Side-chain substitutions in a minibinder against an Actinomycetota TIR domain-containing protein

The starting design was a 63-residue minibinder that laid its second and third helices, and the loop preceding them, against a helical stretch of a TIR domain-containing protein from Actinomycetota.

Target sequence: MSTSDQQRKRLFEAVTRAEVSYELAKQAASRQGRTAPVRHKCFISYHGADIVGVTDFVEKFNDVFIPRVVGVSDSDHFKDPVSSEDEEYIKQQIGSKYLSDSTVTILYVGKCTWARKFVDWELSSSLRNDPVNKRNGLLALTPADRSTNTLPDRFADNWAKDGSRYARYHYYPQSADDLRGWIEDAFKARDSRSNLINNKRALRKINSACP

Starting design: NEEERQREEALKLYRQLQKLRGELGEFDSFEEFLEFFRSLIKRNGPAAAEALRQVIDEEIARR

The two are predicted to dock like this:
Amino acid sequence: MSTSDQQRKRLFEAVTRAEVSYELAKQAASRQGRTAPVRHKCFISYHGADIVGVTDFVEKFNDVFIPRVVGVSDSDHFKDPVSSEDEEYIKQQIGSKYLSDSTVTILYVGKCTWARKFVDWELSSSLRNDPVNKRNGLLALTPADRSTNTLPDRFADNWAKDGSRYARYHYYPQSADDLRGWIEDAFKARDSRSNLINNKRALRKINSACP
Amino acid sequence: NEEERQREEALKLYRQLQKLRGELGEFDSFEEFLEFFRSLIKRNGPAAAEALRQVIDEEIARR
């Protein structure tokens, strides 16, 4: 098994572990006559070069949220989703195939994340104005080393340090409680500040070089 | 046979869970845990057994 295949398998296992963690928590709460706290389904947008860091993130916070990821499978389901040049078809395919049951998008901002067209497409689909499929909340995280890398343009269209825009951008979480609060804020933004969304930028057509 | 293999795997996990004295998933009996275990595999696929083992191991390590 190649190194790339091993990394994808590890991420798949981390995602499964988060699913099982939630099922176990629901069983424990039900046994005690309680309802387990809701965990949000969060789509993770990331550049493939950052897969090890994303896997570490999912493993560390496996009891906070239910992860959704692209490009992680023992099957063809995680191949590149789109071959069309039609922007609306691209948004629909990403939305239906990968974001469909998530409510929050977490952008993992690695060194070259800004340069990736599929990241741009995932962000555009997350910010959709669709009365049937409500848009996702949006937050971004630095990697664990707290590096503040270049933000994708579409994310930058929606973020300001003063908190006046739709999205939030945080250093890598130091606690489960911090991450849980950030996810809840992003989830609620879908209702409370969706009028601040700026999704007017045309979809990226190609990847940029990233030195 | 697959059912017997699942039962053996579930028993190993149940013994580990008992070390936590019910703090992670409360089950009255091994048979209740076995039903939960098989339900996990049905809903989440065969990788769920290893995932459950890892969740239990992590909780034990916190002790």
């Amino acid at each position: 098994m190649s190194t790339s295949d091993q990394q994808r398998k590890r991420l798949f296992e981390a995602v499964t572990r988060a699913e099982v963690s939630y099922e176990l928590a629901k069983q424990a709460a039900s046994r005690q006559g309680r309802t387990a706290p809701v965990r949000h389904k969060c789509f993770i947008s990331y550049h493939g070069a950052d897969i090890v860091g994303v896997t570490d993130f999912v493993e560390k916070f496996n009891d906070v949220f239910i992860p959704r990821v692209v490009g992680v499978s023992d099957s063809d389901h995680f191949k590149d989703p789109v071959s069309s040049e039609d922007e609306e078809y691209i948004k629909q395919q990403i939305g239906s195939k990968y974001l469909s049951d998530s409510t929050v998008t977490i952008l993992y901002v690695g060194k070259c994340t800004w340069a990736r067209k599929f990241v741009d497409w995932e962000l555009s689909s997350s910010l959709r104005n669709d009365p049937v499929n409500k848009r996702n909340g949006l937050l971004a995280l630095t990697p664990a080393d707290r590096s503040t890398n270049t933000l994708p343009d579409r994310f930058a269209d929606n973020w300001a340090k003063d908190g006046s825009r739709y999205a939030r951008y945080h250093y890598y979480p130091q606690s489960a409680d911090d991450l849980r609060g950030w996810i809840e804020d992003a989830f609620k933004a879908r209702d409370s500040r969706s009028n601040l969304i700026n999704n007017k930028r045309a979809l990226r057509k190609i990847n940029s070089a990233c030195p | 046979n697959e059912e017997e293999r699942q039962r053996e795997e579930a028993l190993k996990l149940y013994r580990q869970l008992q070390k936590l004295r019910g703090e992670l998933g409360e089950f009255d009996s091994f048979e209740e845990f076995l039903e939960f275990f098989r339900s996990l595999i049905k809903r989440n696929g065969p990788a769920a057994a290893e995932a459950l083992r890892q969740v239990i191991d992590e909780e034990i390590a916190r002790r």

At the centre, binder F36 rested on target E23, L24 and Q27, while binder A51 and L52 covered target V20. Salt bridges surrounded this patch, joining binder D28 and E32 to target R31, binder R43 to target E23, and binder E58 to target R17. All structures and effects were computed rather than measured, with a structure prediction model's interface score deciding each outcome. Each variant was made from, and compared with, the best design so far, called the template.

The substitution A51->D changed a helix 3 alanine that lay against target T16, R17 and V20. It was predicted to impair binding, and the variant could not be placed reliably on the target. A carboxylate probably cost too much to desolvate so close to V20.

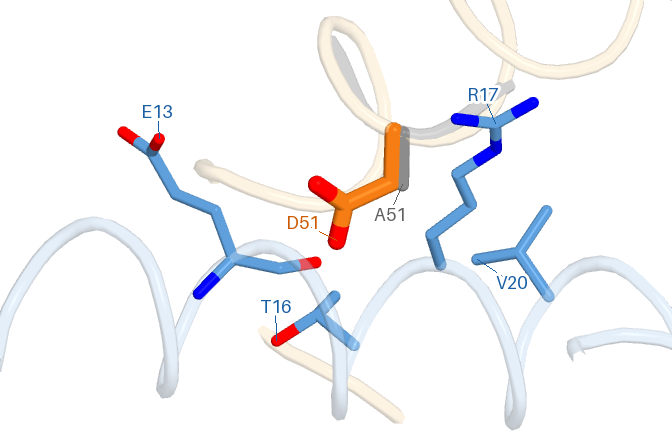
A51->D laid onto the template's pose, with the old side chain gray, the new one orange, and target E13, T16, R17 and V20 blue. Throughout, dashed lines are the polar contacts of just the one model drawn; only those that persist from model to model count as bonds in the text.

D28->S replaced a loop aspartate that paired with target R31. The score was essentially unchanged, although the binding pose became uncertain. Binder E32 may have compensated at R31, but no dependable contacts were available to show this.

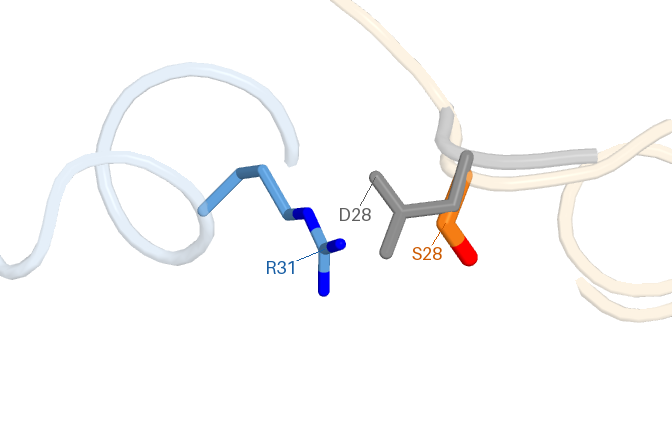
D28->S laid onto the template's pose, beside target R31.

A48->V/L52->F enlarged two helix 3 residues, of which A48 grazed target T16 and V20 and L52 sat on V20. The variant was level with the template by the score and was not kept. F52 reached target L24 and binder N44 met target E19, but V48 remained marginal, so the extra bulk seemed merely tolerated.

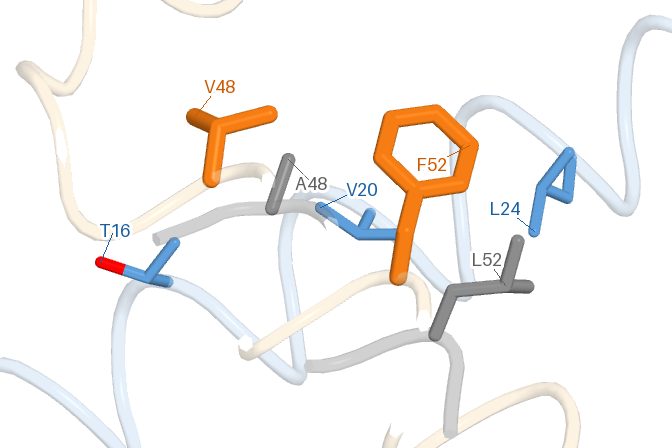
A48->V/L52->F with target T16, V20 and L24.

R43->K exchanged the helix 2 arginine that formed a salt bridge with target E23. It was expected to enhance affinity, and the variant became the template. K43 made only slight contact with E23, while binder V55 gained packing against target S21. The smaller cation may have let the helices settle differently, since its own contacts did not explain the gain.

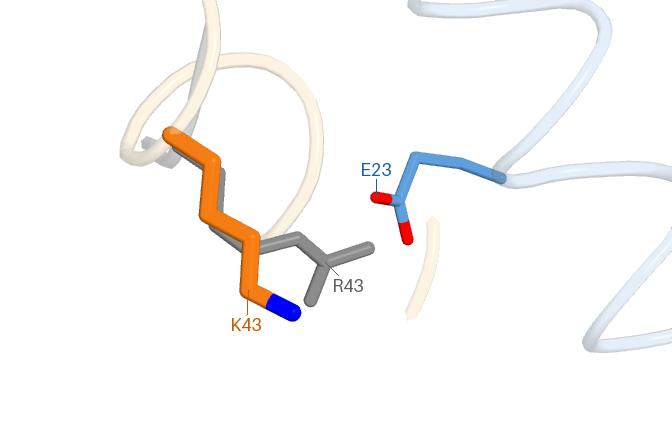
R43->K with target E23.

A47->S added a hydroxyl to a helix 3 alanine that leaned on target F12. Predicted binding stayed about the same, and the template was retained. S47 only brushed target F12 and T16, and binder K43 approached the similarly charged target K26. The alanine's contact with F12 apparently contributed little.

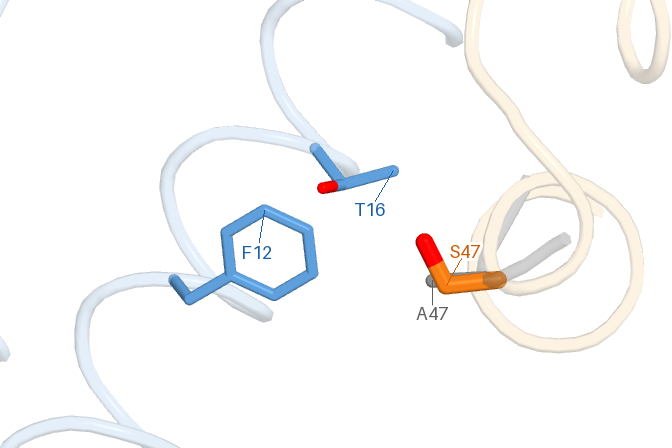
A47->S with target F12 and T16.

E58->M removed the helix 3 charge that paired with target R17. The score hardly moved. Methionine made only glancing contact with target E59 and N62, which suggested that the salt bridge was dispensable, as exposed ion pairs often are.

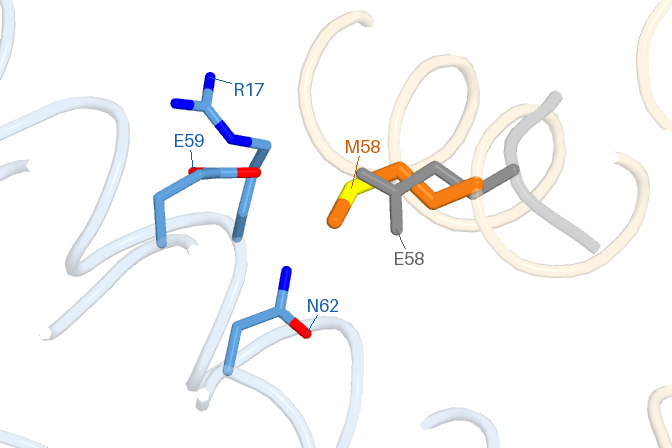
E58->M with target R17, E59 and N62.

E26->D/N44->L altered two residues with faint contacts, E26 in the loop with target R31 and N44 in helix 2 with target T16 and E19. The variant was superior by the score, and both substitutions were carried forward. D26 formed a backbone hydrogen bond with R31 and L44 lay against E19, although binder K43 again neared target K26. A better seated loop or added nonpolar packing could have been responsible, but neither substitution was tested alone.

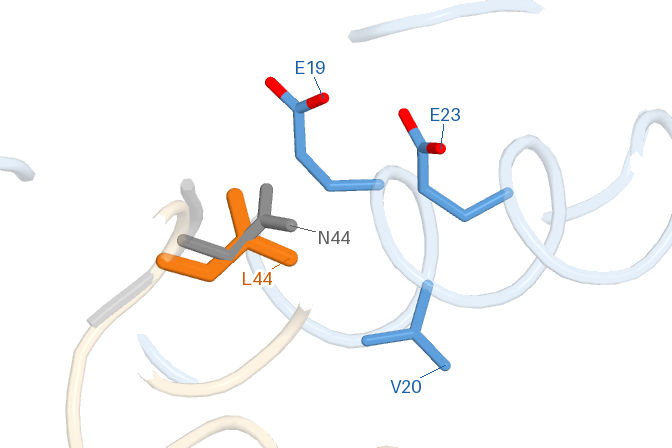
N44->L with target E19, V20 and E23.

F36->V/E58->H changed the helix 2 phenylalanine spanning target E23, L24 and Q27, along with a glutamate that now only skimmed target R17 and N62. The pair was predicted to impair binding severely. V36 retained only Q27, H58 found no lasting partner, and binder A51 lost its packing on target V20. Loss of the broad aromatic ring was the likelier cause, though this variant alone could not establish that.

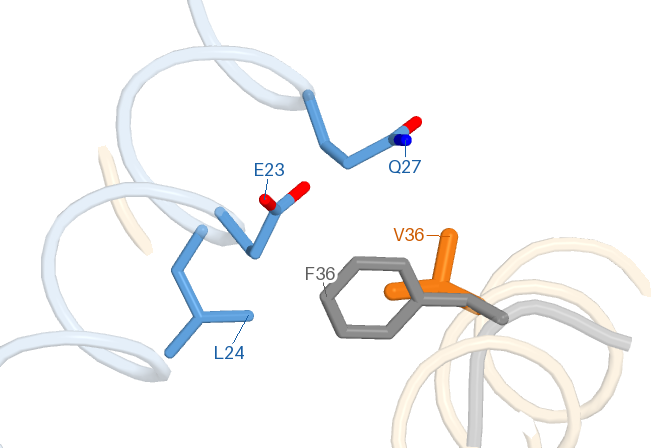
F36->V with target E23, L24 and Q27.

L40->K put a positive charge in place of a helix 2 leucine that rested on target E23. The variant was far inferior by the score and yielded no trustworthy pose. Despite the nearby acid, the site probably needed nonpolar packing against the glutamate's methylene groups more than it needed a counter-charge.

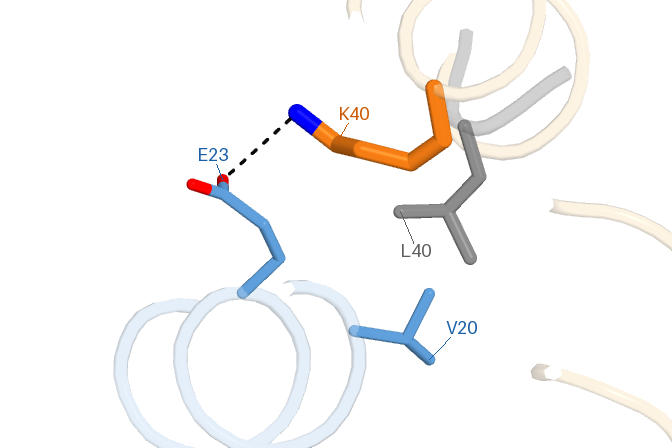
L40->K with target V20 and E23.

K43->Y replaced the lysine that, in this template, bridged to target E23 and lay near target K26. It was expected to reduce affinity greatly, and the complex could not be modelled with confidence. Arginine and lysine could both pair with E23, whereas the bulky, neutral ring presumably gave up that attraction and fitted poorly.

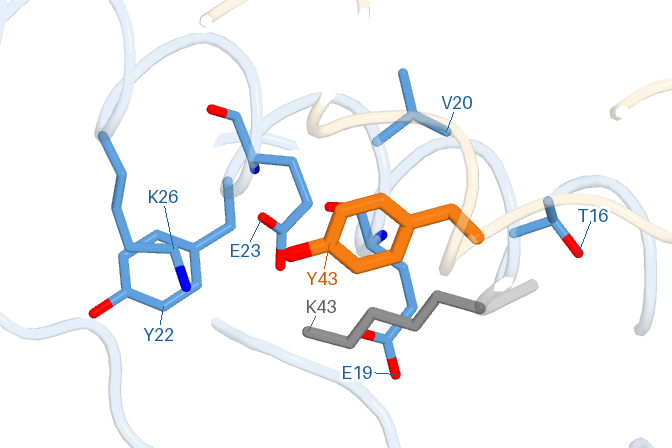
K43->Y laid onto the template's pose, with target residues including E19, Y22, E23 and K26.

A51->R/E58->D changed the alanine facing target T16, R17 and V20 and shortened the glutamate loosely adjoining target R17 and N62. By the score, the result was much inferior. R51 kept the alanine's partners and added target E13, and D58 formed a salt bridge with R17, but binder A47 lost its packing on target F12. The added contacts did not explain the decline. Arginine may have wedged helix 3 out of position, although its effect was not isolated.

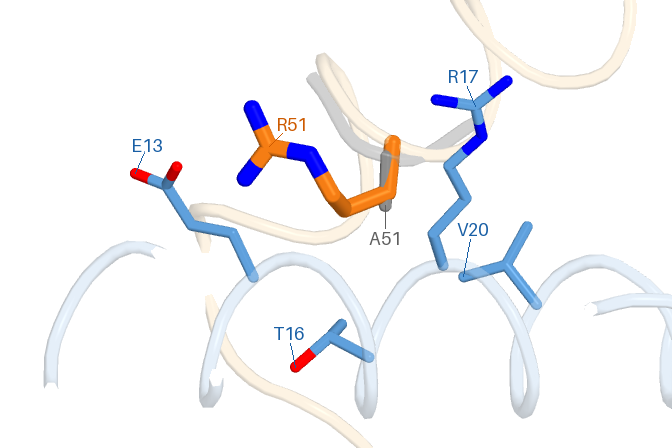
A51->R with target E13, T16, R17 and V20.

E58->R reversed the charge of the same glutamate at the fringe of target R17 and N62. Predicted affinity was about unchanged, and the template stood. R58 formed a salt bridge with target E59, so this edge position apparently accepted either charge without depending on it.

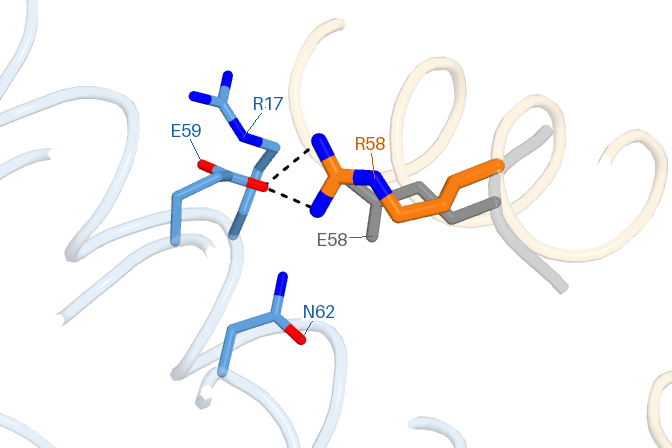
E58->R with target R17, E59 and N62.

F36->V, made alone, removed the ring covering target E23, L24 and Q27. A large reduction in affinity was expected. Valine again reached only Q27, and new packing between binder L44 and target T16 did not compensate. This substitution was thus sufficient for a large loss, probably because valine was too short to span the patch.

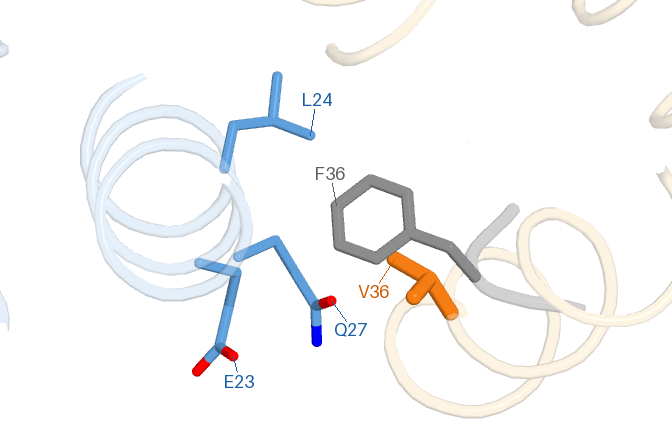
The single substitution F36->V with target E23, L24 and Q27.

E23->Q neutralized the binder's own E23, a loop residue in light contact with target A28 and Q32. The variant scored much like the template and was not adopted. The glutamine had no persistent target contact, consistent with a position outside the working interface.

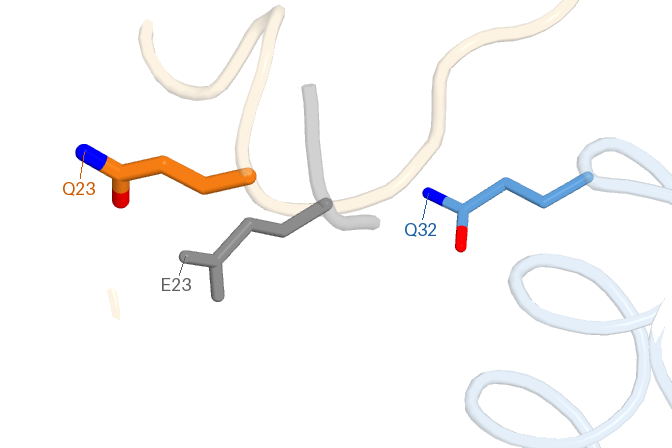
Binder E23->Q with target Q32.

V55->L lengthened a helix 3 valine that, in this template, only just reached target R17, V20, S21 and L24. It was predicted to improve binding and was carried forward. L55 packed against V20 and S21, suggesting that the additional carbon closed a gap beside the nonpolar centre.

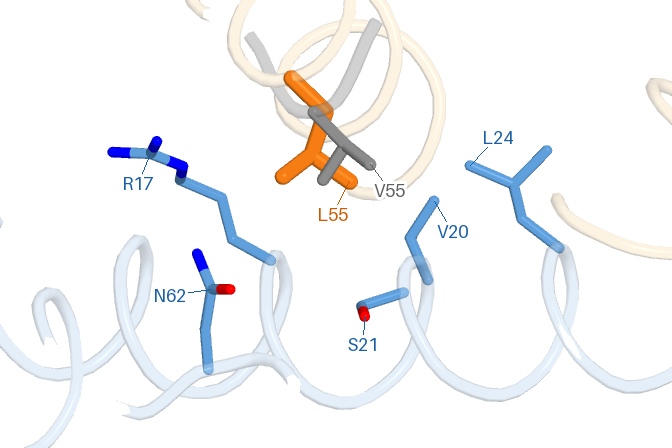
V55->L with target R17, V20, S21, L24 and N62.

G22->S/A47->R changed a loop glycine with no regular target partner and an alanine that by now only grazed target T16. The variant was markedly inferior by the score. S22 remained without a steady contact, while R47 lay against target F12, so the contacts offered no clear explanation. Either restricted loop geometry or the bulk and charge of arginine might have been responsible.

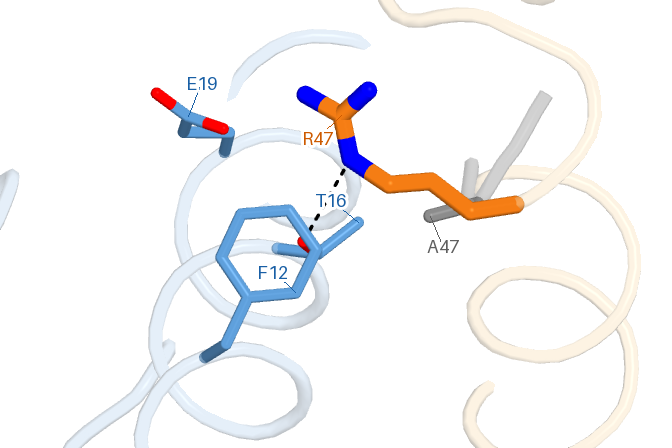
A47->R with target F12, T16 and E19.

The best design overall carried E26->D/R43->K/N44->L/V55->L. It was far superior to the starting design by the score, and its interface was predicted with confidence.

Final design: NEEERQREEALKLYRQLQKLRGELGDFDSFEEFLEFFRSLIKKLGPAAAEALRQLIDEEIARR

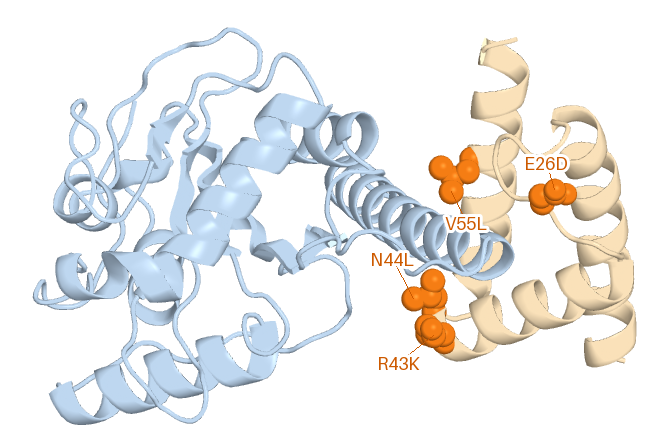
The final complex, with the target pale blue, the binder pale orange, and side chains differing from the start as orange spheres.

Taken together, the predictions favored a binder that covered the target helix around V20 and L24 with fitted nonpolar side chains. These were a broad aromatic residue at binder position 36, leucines at 40 and 55, and leucine or phenylalanine at 52, with a small alanine at 51 facing target T16, R17 and V20. Around this centre, the preferred design placed lysine at 43 opposite target E23 and acidic residues at 26, 28 and 32 near target R31. Aspartate at 26 and leucine at 44, the latter over target E19 and V20, were supported only as a pair.

The predictions disfavored shrinking binder F36, introducing charge at 40 or 51, and replacing the cation at 43 with tyrosine. Arginine at 47 or 51 was suspect, although each was examined only alongside another substitution. Binder positions 23 and 58 were largely indifferent to the single substitutions tried, so close packing at the centre appeared more valuable than additional salt bridges at the rim.